# Mutating a nanobody against a DUF4352 protein

Our target is a DUF4352 domain-containing protein from Actinomadura.

Here is its sequence: MTPPGQTSPGSSRPTPSPSLVENNGTLESPLSDFKASVLGVSWATTLTDPQNGTTKPKGRYLLVRLALRNITKHPTHPPAHLSLHTADASEYAPEWDQTFGQTVLVGRGKVNDLNPGARTTLVLVYDIPAGTKPKAVAELKL

And here is the starting nanobody, numbered sequentially along its chain: DVQLQASGGGSVQAGGSLRLSCVASQNNIGSIMFGWYRQVPGSQRERVALIYGDYKEYAGSVEGRFTISRDNAKNSIYLQMNNLKPEDSAVYYCRAFLNGNYWGQGTQVTVSS

This is the structural model for those sequences.
Amino acid sequence: MTPPGQTSPGSSRPTPSPSLVENNGTLESPLSDFKASVLGVSWATTLTDPQNGTTKPKGRYLLVRLALRNITKHPTHPPAHLSLHTADASEYAPEWDQTFGQTVLVGRGKVNDLNPGARTTLVLVYDIPAGTKPKAVAELKL
Amino acid sequence: DVQLQASGGGSVQAGGSLRLSCVASQNNIGSIMFGWYRQVPGSQRERVALIYGDYKEYAGSVEGRFTISRDNAKNSIYLQMNNLKPEDSAVYYCRAFLNGNYWGQGTQVTVSS
Repeated sequence: MTPPGQTSPGSSRPTPSPSLVENNGTLESPLSDFKASVLGVSWATTLTDPQNGTTKPKGRYLLVRLALRNITKHPTHPPAHLSLHTADASEYAPEWDQTFGQTVLVGRGKVNDLNPGARTTLVLVYDIPAGTKPKAVAELKL
Repeated sequence: DVQLQASGGGSVQAGGSLRLSCVASQNNIGSIMFGWYRQVPGSQRERVALIYGDYKEYAGSVEGRFTISRDNAKNSIYLQMNNLKPEDSAVYYCRAFLNGNYWGQGTQVTVSS
């Protein structure tokens, strides 16, 4: 099973490593309710927000800014389980205290229901070893 | 304005079980991320469980023993704690992740050997 296409120009080949979540025994993409695109990728050695203060990762923080628009006819919520896939085939879950801090407390994004057509920007934070090569978040190539 | 009321704490012997409840003042909690945290005096609060939609996450020290769940009809979040150990003794807090941080008042869990 192959994730949907990339946000990068000129690529039509789906990735071979789909990011799927089991639901009622059926695998689904966590982004199926959304039009999604990567706005940017950056690294940080510390992060600061009003709740957590300044935190340090065990490795390095990777920040992935993800734009989402609800394309369904009902309220939905941004996906919680957006795994980072790396070149060495490892998977990392978001660091949710820092993701909430950067998305909601520092940014203006939402992690609650989005009405039909509504948009949000998530700032997904991952803690990964230095030198690790990020490749994708769910089916979205980085 | 969201209010959270946590309950269900108490004293049990090691190996016992408790179920914590957290009632939210608002409806439609299915899209809200919630967490259970615990704190021993002199330490920082530690997150022991998180729920958001169908996604659940646990601290390694409680995985396999604690289960977080949600009942949308009752506007409630639960923490089922099984096979309790003395090191699980703490004040437990529930938290809602909204446009701000919302915490319940704590409920004491005491596990005696």

Every structure and every effect on binding you will meet comes from a model's predictions, and none has been measured.

## Side chains of CDR3 and CDR2

We begin with F97I in the binder's CDR3, and predicted affinity is lower. F97 rests against F100, on a helix of the target. With isoleucine, the model cannot place the nanobody reliably, so we have no new contacts to inspect. Isoleucine is still hydrophobic, but it is shorter and branches next to the backbone, so it may reach F100 poorly. We keep the starting design as the parent sequence, the best so far, on which each round builds.

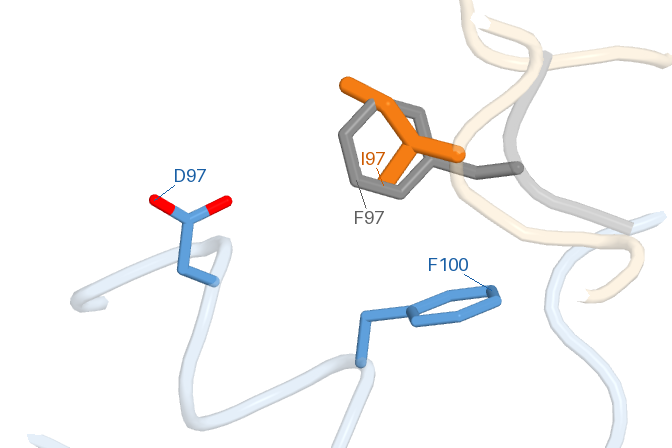
F97I laid onto the parent's pose near target D97 and F100, with the old side chain gray, the new one orange and the target's residues blue. Here and below, any dashes link polar atoms that lie close in one sampled model; the description keeps to bonds found in a majority of the models.

Round two pairs Y52M with Y55I in CDR2, and together they are expected to hurt. Binder Y52 lies against the target's H77, P78 and A80 and hydrogen-bonds to the backbone of P78 and V111. Binder Y55 covers A80 and H81. The variant's placement is uncertain. Losing both broad rings probably leaves this target loop poorly covered, though we cannot divide the blame.

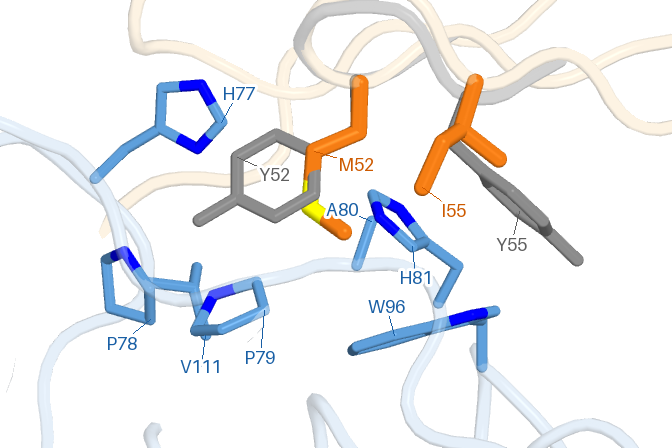
Y52M and Y55I overlaid on the parent's pose, beside target H77 through H81, W96 and V111.

Next come L98F and N101K in CDR3, for which predicted affinity falls. The binder's L98 only grazes target F100 and V104, while its N101 touches and hydrogen-bonds to target Q51. No dependable arrangement emerges for the pair. The ring may be awkward at 98, or lysine may be a poor neighbour for Q51. We stay with the parent.

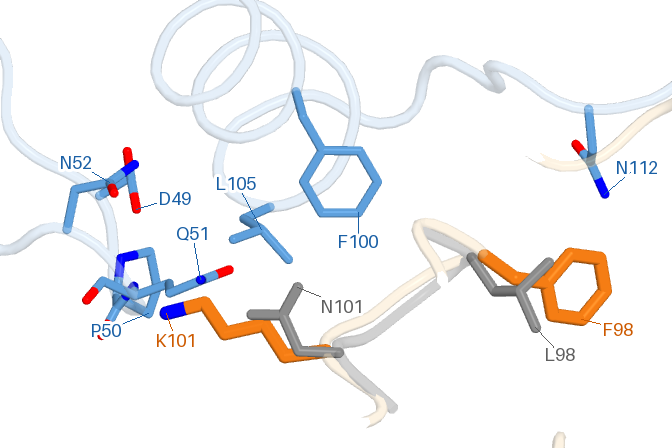
L98F and N101K on the parent's pose, with target Q51, N52, F100, L105 and N112.

## Facing the target's W96 and F100

Round four is L50R in CDR2, a mutation expected to hurt. The leucine sits against the target's W96, and with arginine the model is unsure how the proteins meet. A plausible reading is that this spot suits a compact, nonpolar side chain better than a long, charged one that prefers water.

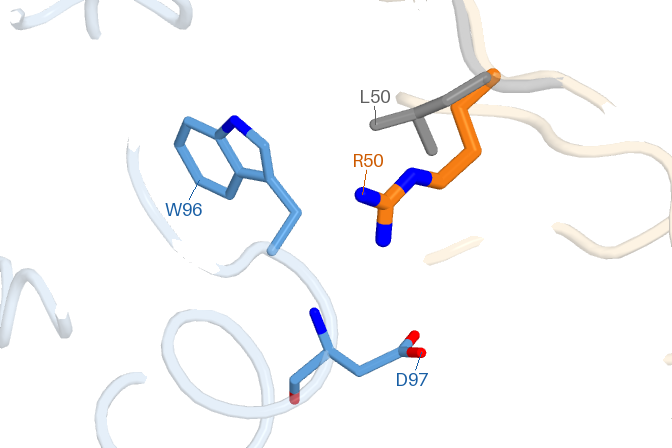
L50R superimposed on the parent's pose, near target W96 and D97.

With binder F97V, predicted affinity is again lower than the parent's. The phenylalanine's contact with target F100 gives way to an unresolved binding mode. Valine is even shorter than isoleucine and branches at the same place, which fits the idea that this position needs reach.

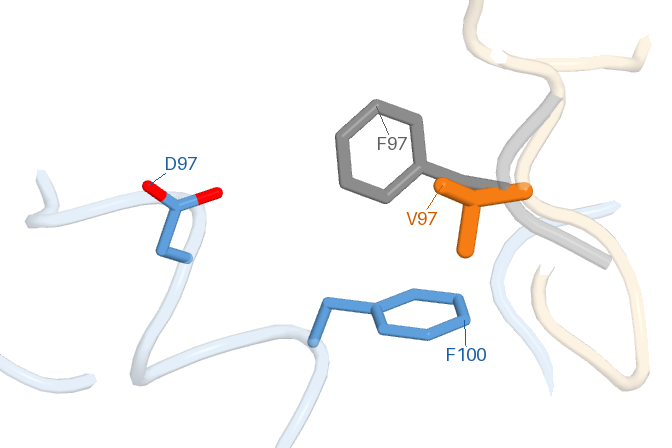
F97V set into the parent's pose, alongside target D97 and F100.

Then we have binder L50P, which is expected to hurt too. The model finds no convincing fit. Proline offers less side chain to lay against target W96, and it restricts the backbone, so it may also distort the start of CDR2. Leucine stays.

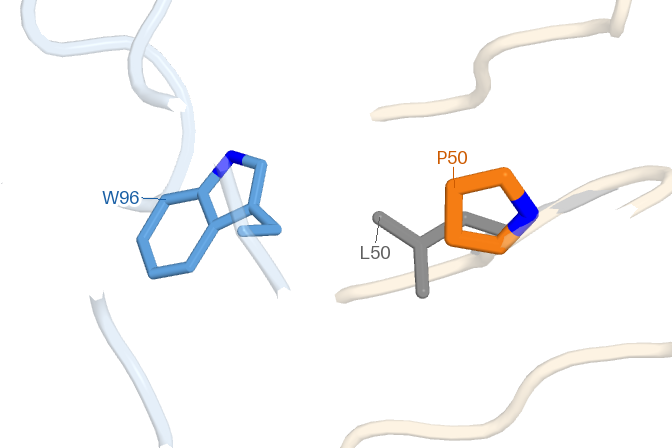
L50P laid onto the parent's pose next to target W96.

## Around the target's H77, D97 and D113

Round seven combines S31E in CDR1 with R95P in CDR3, and predicted affinity goes down. Binder S31 touches target H77 and hydrogen-bonds to D113, while binder R95 forms a salt bridge with target D97. The variant has no trustworthy pose, but chemistry suggests two problems. Glutamate brings negative charge near D113, and proline cannot make the salt bridge.

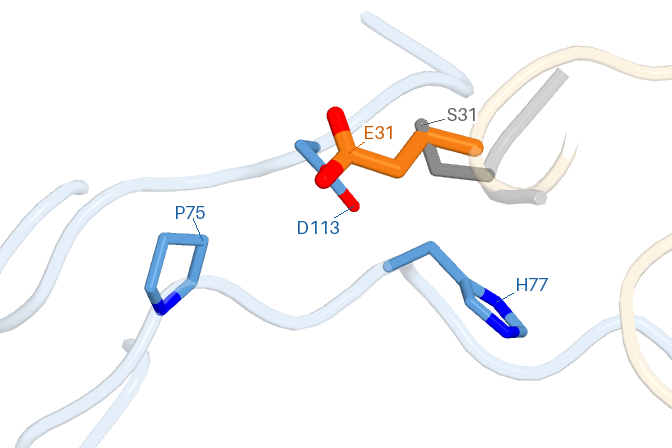
S31E, from the pair with R95P, on the parent's pose near target P75, H77 and D113.

D54V, in CDR2, is expected to hurt. The binder's D54 has no consistent contact with the target, and the valine variant cannot be placed with confidence, so contacts do not explain this one. Perhaps aspartate helps shape the loop.

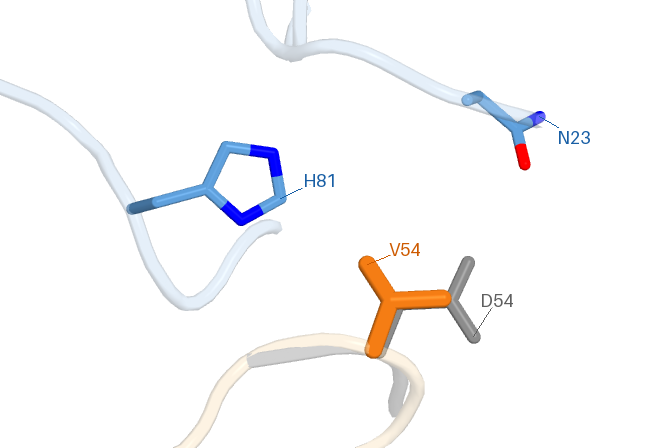
D54V overlaid on the parent's pose, with target N23 and H81.

For binder S31E together with R95D, predicted affinity is lower. Again we cannot tell where the variant sits. In the parent's geometry, each new acid would face a target acid, E31 near D113 and D95 near D97. Repulsion is a reasonable guess at either site.

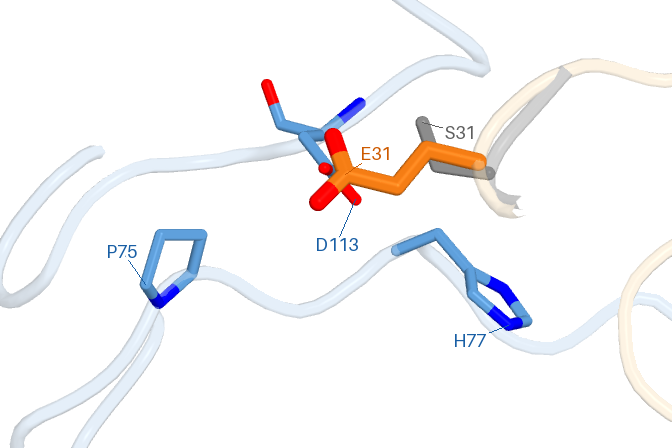
S31E, from the pair with R95D, on the parent's pose beside target P75, H77 and D113.

Round ten brings binder G53S and R95V, and the combination is expected to hurt. G53 just brushes target H77, valine cannot replace the arginine's salt bridge to target D97, and the docking becomes doubtful. Every replacement of R95 so far gives up that bridge, which suggests it matters. But each comes with a second mutation, and here serine could be straining CDR2. The parent is still our starting design.

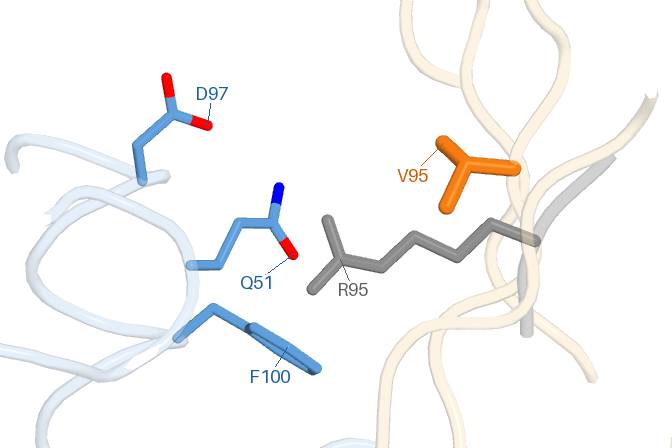
R95V, from the pair with G53S, with target Q51, D97 and F100.

## CDR2 and the target's H77 to H81 loop

Now take binder Y52W on its own. Predicted affinity is much higher. Tryptophan keeps the tyrosine's contacts with target H77, P78 and A80, and also presses against W96 and V111. The hydrogen bonds to the backbone of P78 and V111 disappear. Elsewhere, binder R95 picks up contact with target Q51, and binder S31 loses touch with H77.

Notice the trade. The larger ring system spans from the target's loop to the helix carrying W96, and that extra nonpolar coverage appears to be worth more than the hydrogen bonds. The Y52W design becomes the parent sequence.

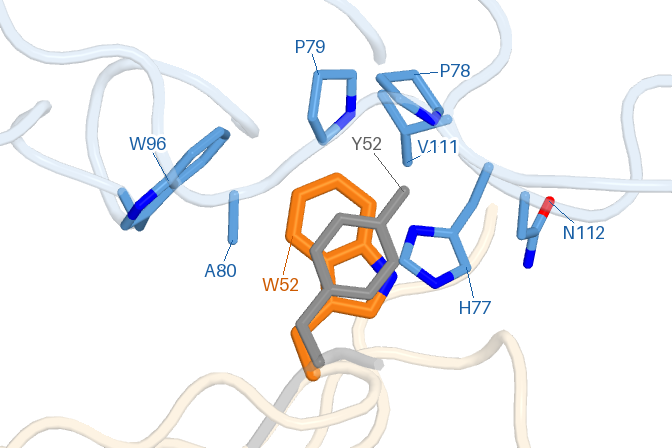
Y52W among target H77 through A80, W96, V111 and N112.

On this new parent, Y55V is expected to hurt badly. The binder's tyrosine lies across target A80 and H81, and with valine the model no longer settles on a pose. Here position 55 changes alone, so we can assign the loss to it. A small, branched side chain probably cannot cover what the flat ring covers, and the same may apply to the earlier isoleucine.

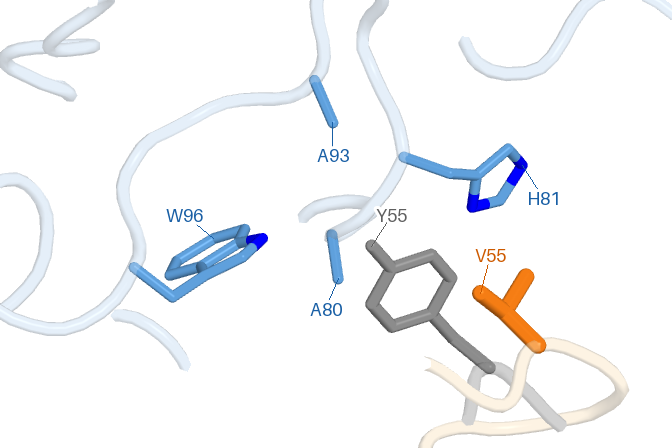
Y55V with target A80, H81, A93 and W96.

Round thirteen joins binder W52F and L98W, and predicted affinity drops sharply. W52 spans target H77, P78, A80, W96 and V111, whereas L98 only skims F100, V104 and N112. The variant's position is unclear. Phenylalanine has neither tryptophan's breadth nor tyrosine's hydroxyl, and a bulky ring at 98 may crowd the interface. Either could be responsible, and we keep W52 and L98.

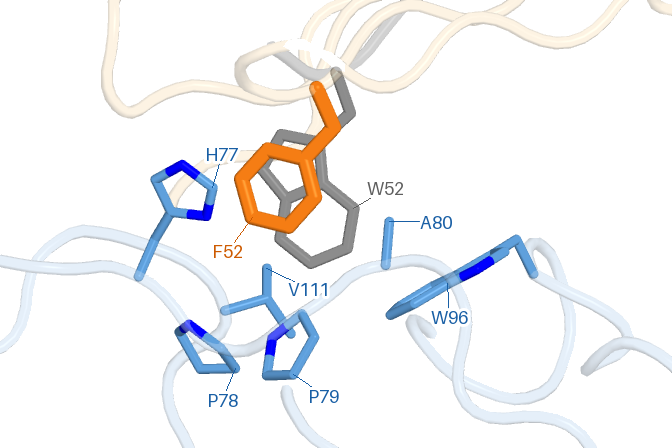
W52F, from the pair with L98W, near target H77 through A80, W96 and V111.

## CDR3 and the target's Q51 and F100

The binder mutations F97T and N101D are expected to hurt considerably. In the parent, F97 meets target F100 and N101 hydrogen-bonds to target Q51; the variant yields no reliable complex. Threonine is another short, branched residue at 97, and polar besides. Aspartate at 101 swaps an amide for a charge. Both are plausible costs, and this round cannot separate them.

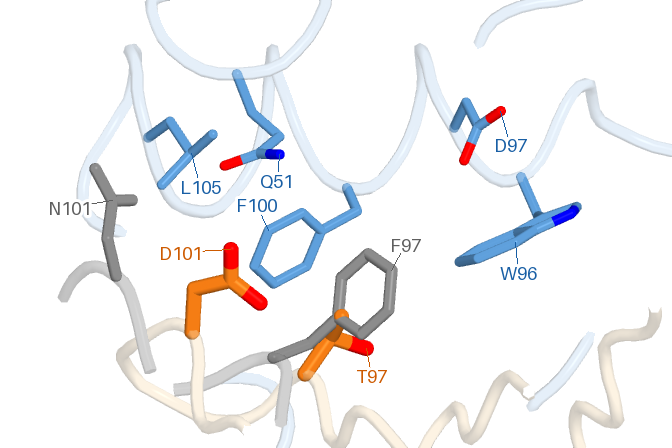
F97T and N101D with target Q51, W96, D97, F100 and L105.

At the same two positions, F97M with N101F gives a much higher predicted affinity. Binder M97 preserves the contact with target F100. Binder F101 hydrogen-bonds to target Q51 through backbone, and nestles against the target's Q51, N52, F100, G101 and L105. The pose shifts: binder R95 gains a hydrogen bond to target N52 and loses its contact with Q51, while binder S31 gives up its bond to D113.

Methionine is long and unbranched, so it may reach where isoleucine, valine and threonine seem not to. The ring at 101 appears to fill a partly hydrophobic patch that asparagine leaves open. Neither mutation is tested alone, so the credit belongs to the pair, and we carry both forward.

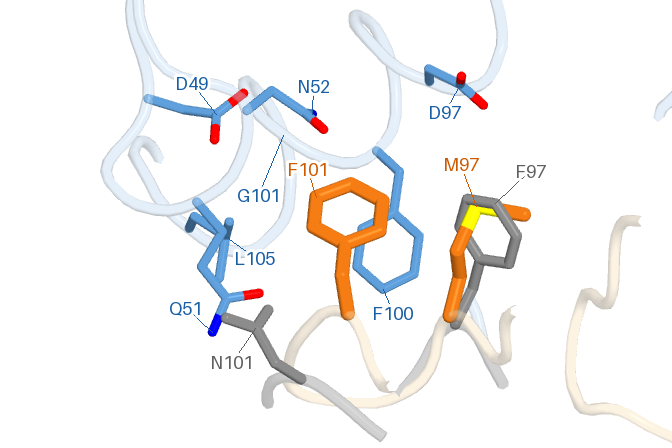
F97M and N101F with target Q51, N52, D97, F100, G101 and L105.

## What this target wants from a binder

Our best design carries Y52W, F97M and N101F. Its modelled interface is confident, and its predicted affinity is far higher than the starting nanobody's.

Here is its sequence: DVQLQASGGGSVQAGGSLRLSCVASQNNIGSIMFGWYRQVPGSQRERVALIWGDYKEYAGSVEGRFTISRDNAKNSIYLQMNNLKPEDSAVYYCRAMLNGFYWGQGTQVTVSS

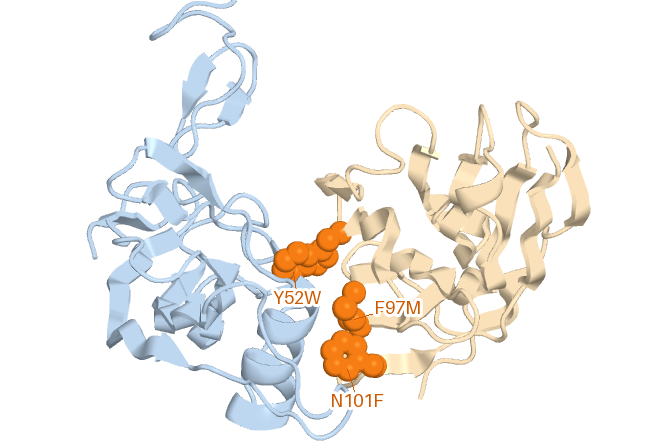
The final complex, with the target pale blue, the binder pale orange and the side chains that differ from the start as orange spheres.

So what do the predictions favor? Along the target's H77 to H81 loop, they favor broad aromatic side chains: tryptophan at binder position 52, reaching across to W96 and V111, and tyrosine at 55. Target W96 also has nonpolar neighbours in binder M33 and L50. Around target F100, they favor a long hydrophobic residue at binder 97 paired with phenylalanine at 101, which extends toward Q51 and L105.

The target's D97 is met by positive charges and a hydrogen-bond donor: binder R47 and R95 form salt bridges, and Y37 adds a hydrogen bond. M33, Y37 and R47 are never mutated, so their importance is inferred from contacts alone. Binder S31 and L98 complete the interface at target N112.

In the binder, the predictions argue against short, branched side chains at 55 and 97, arginine or proline at 50, and valine at 54. With less certainty, because these changes come only in pairs, they also discourage losing R95, shrinking 52, putting glutamate at 31 or serine at 53, adding bulky rings at 98, and placing a charge at 101.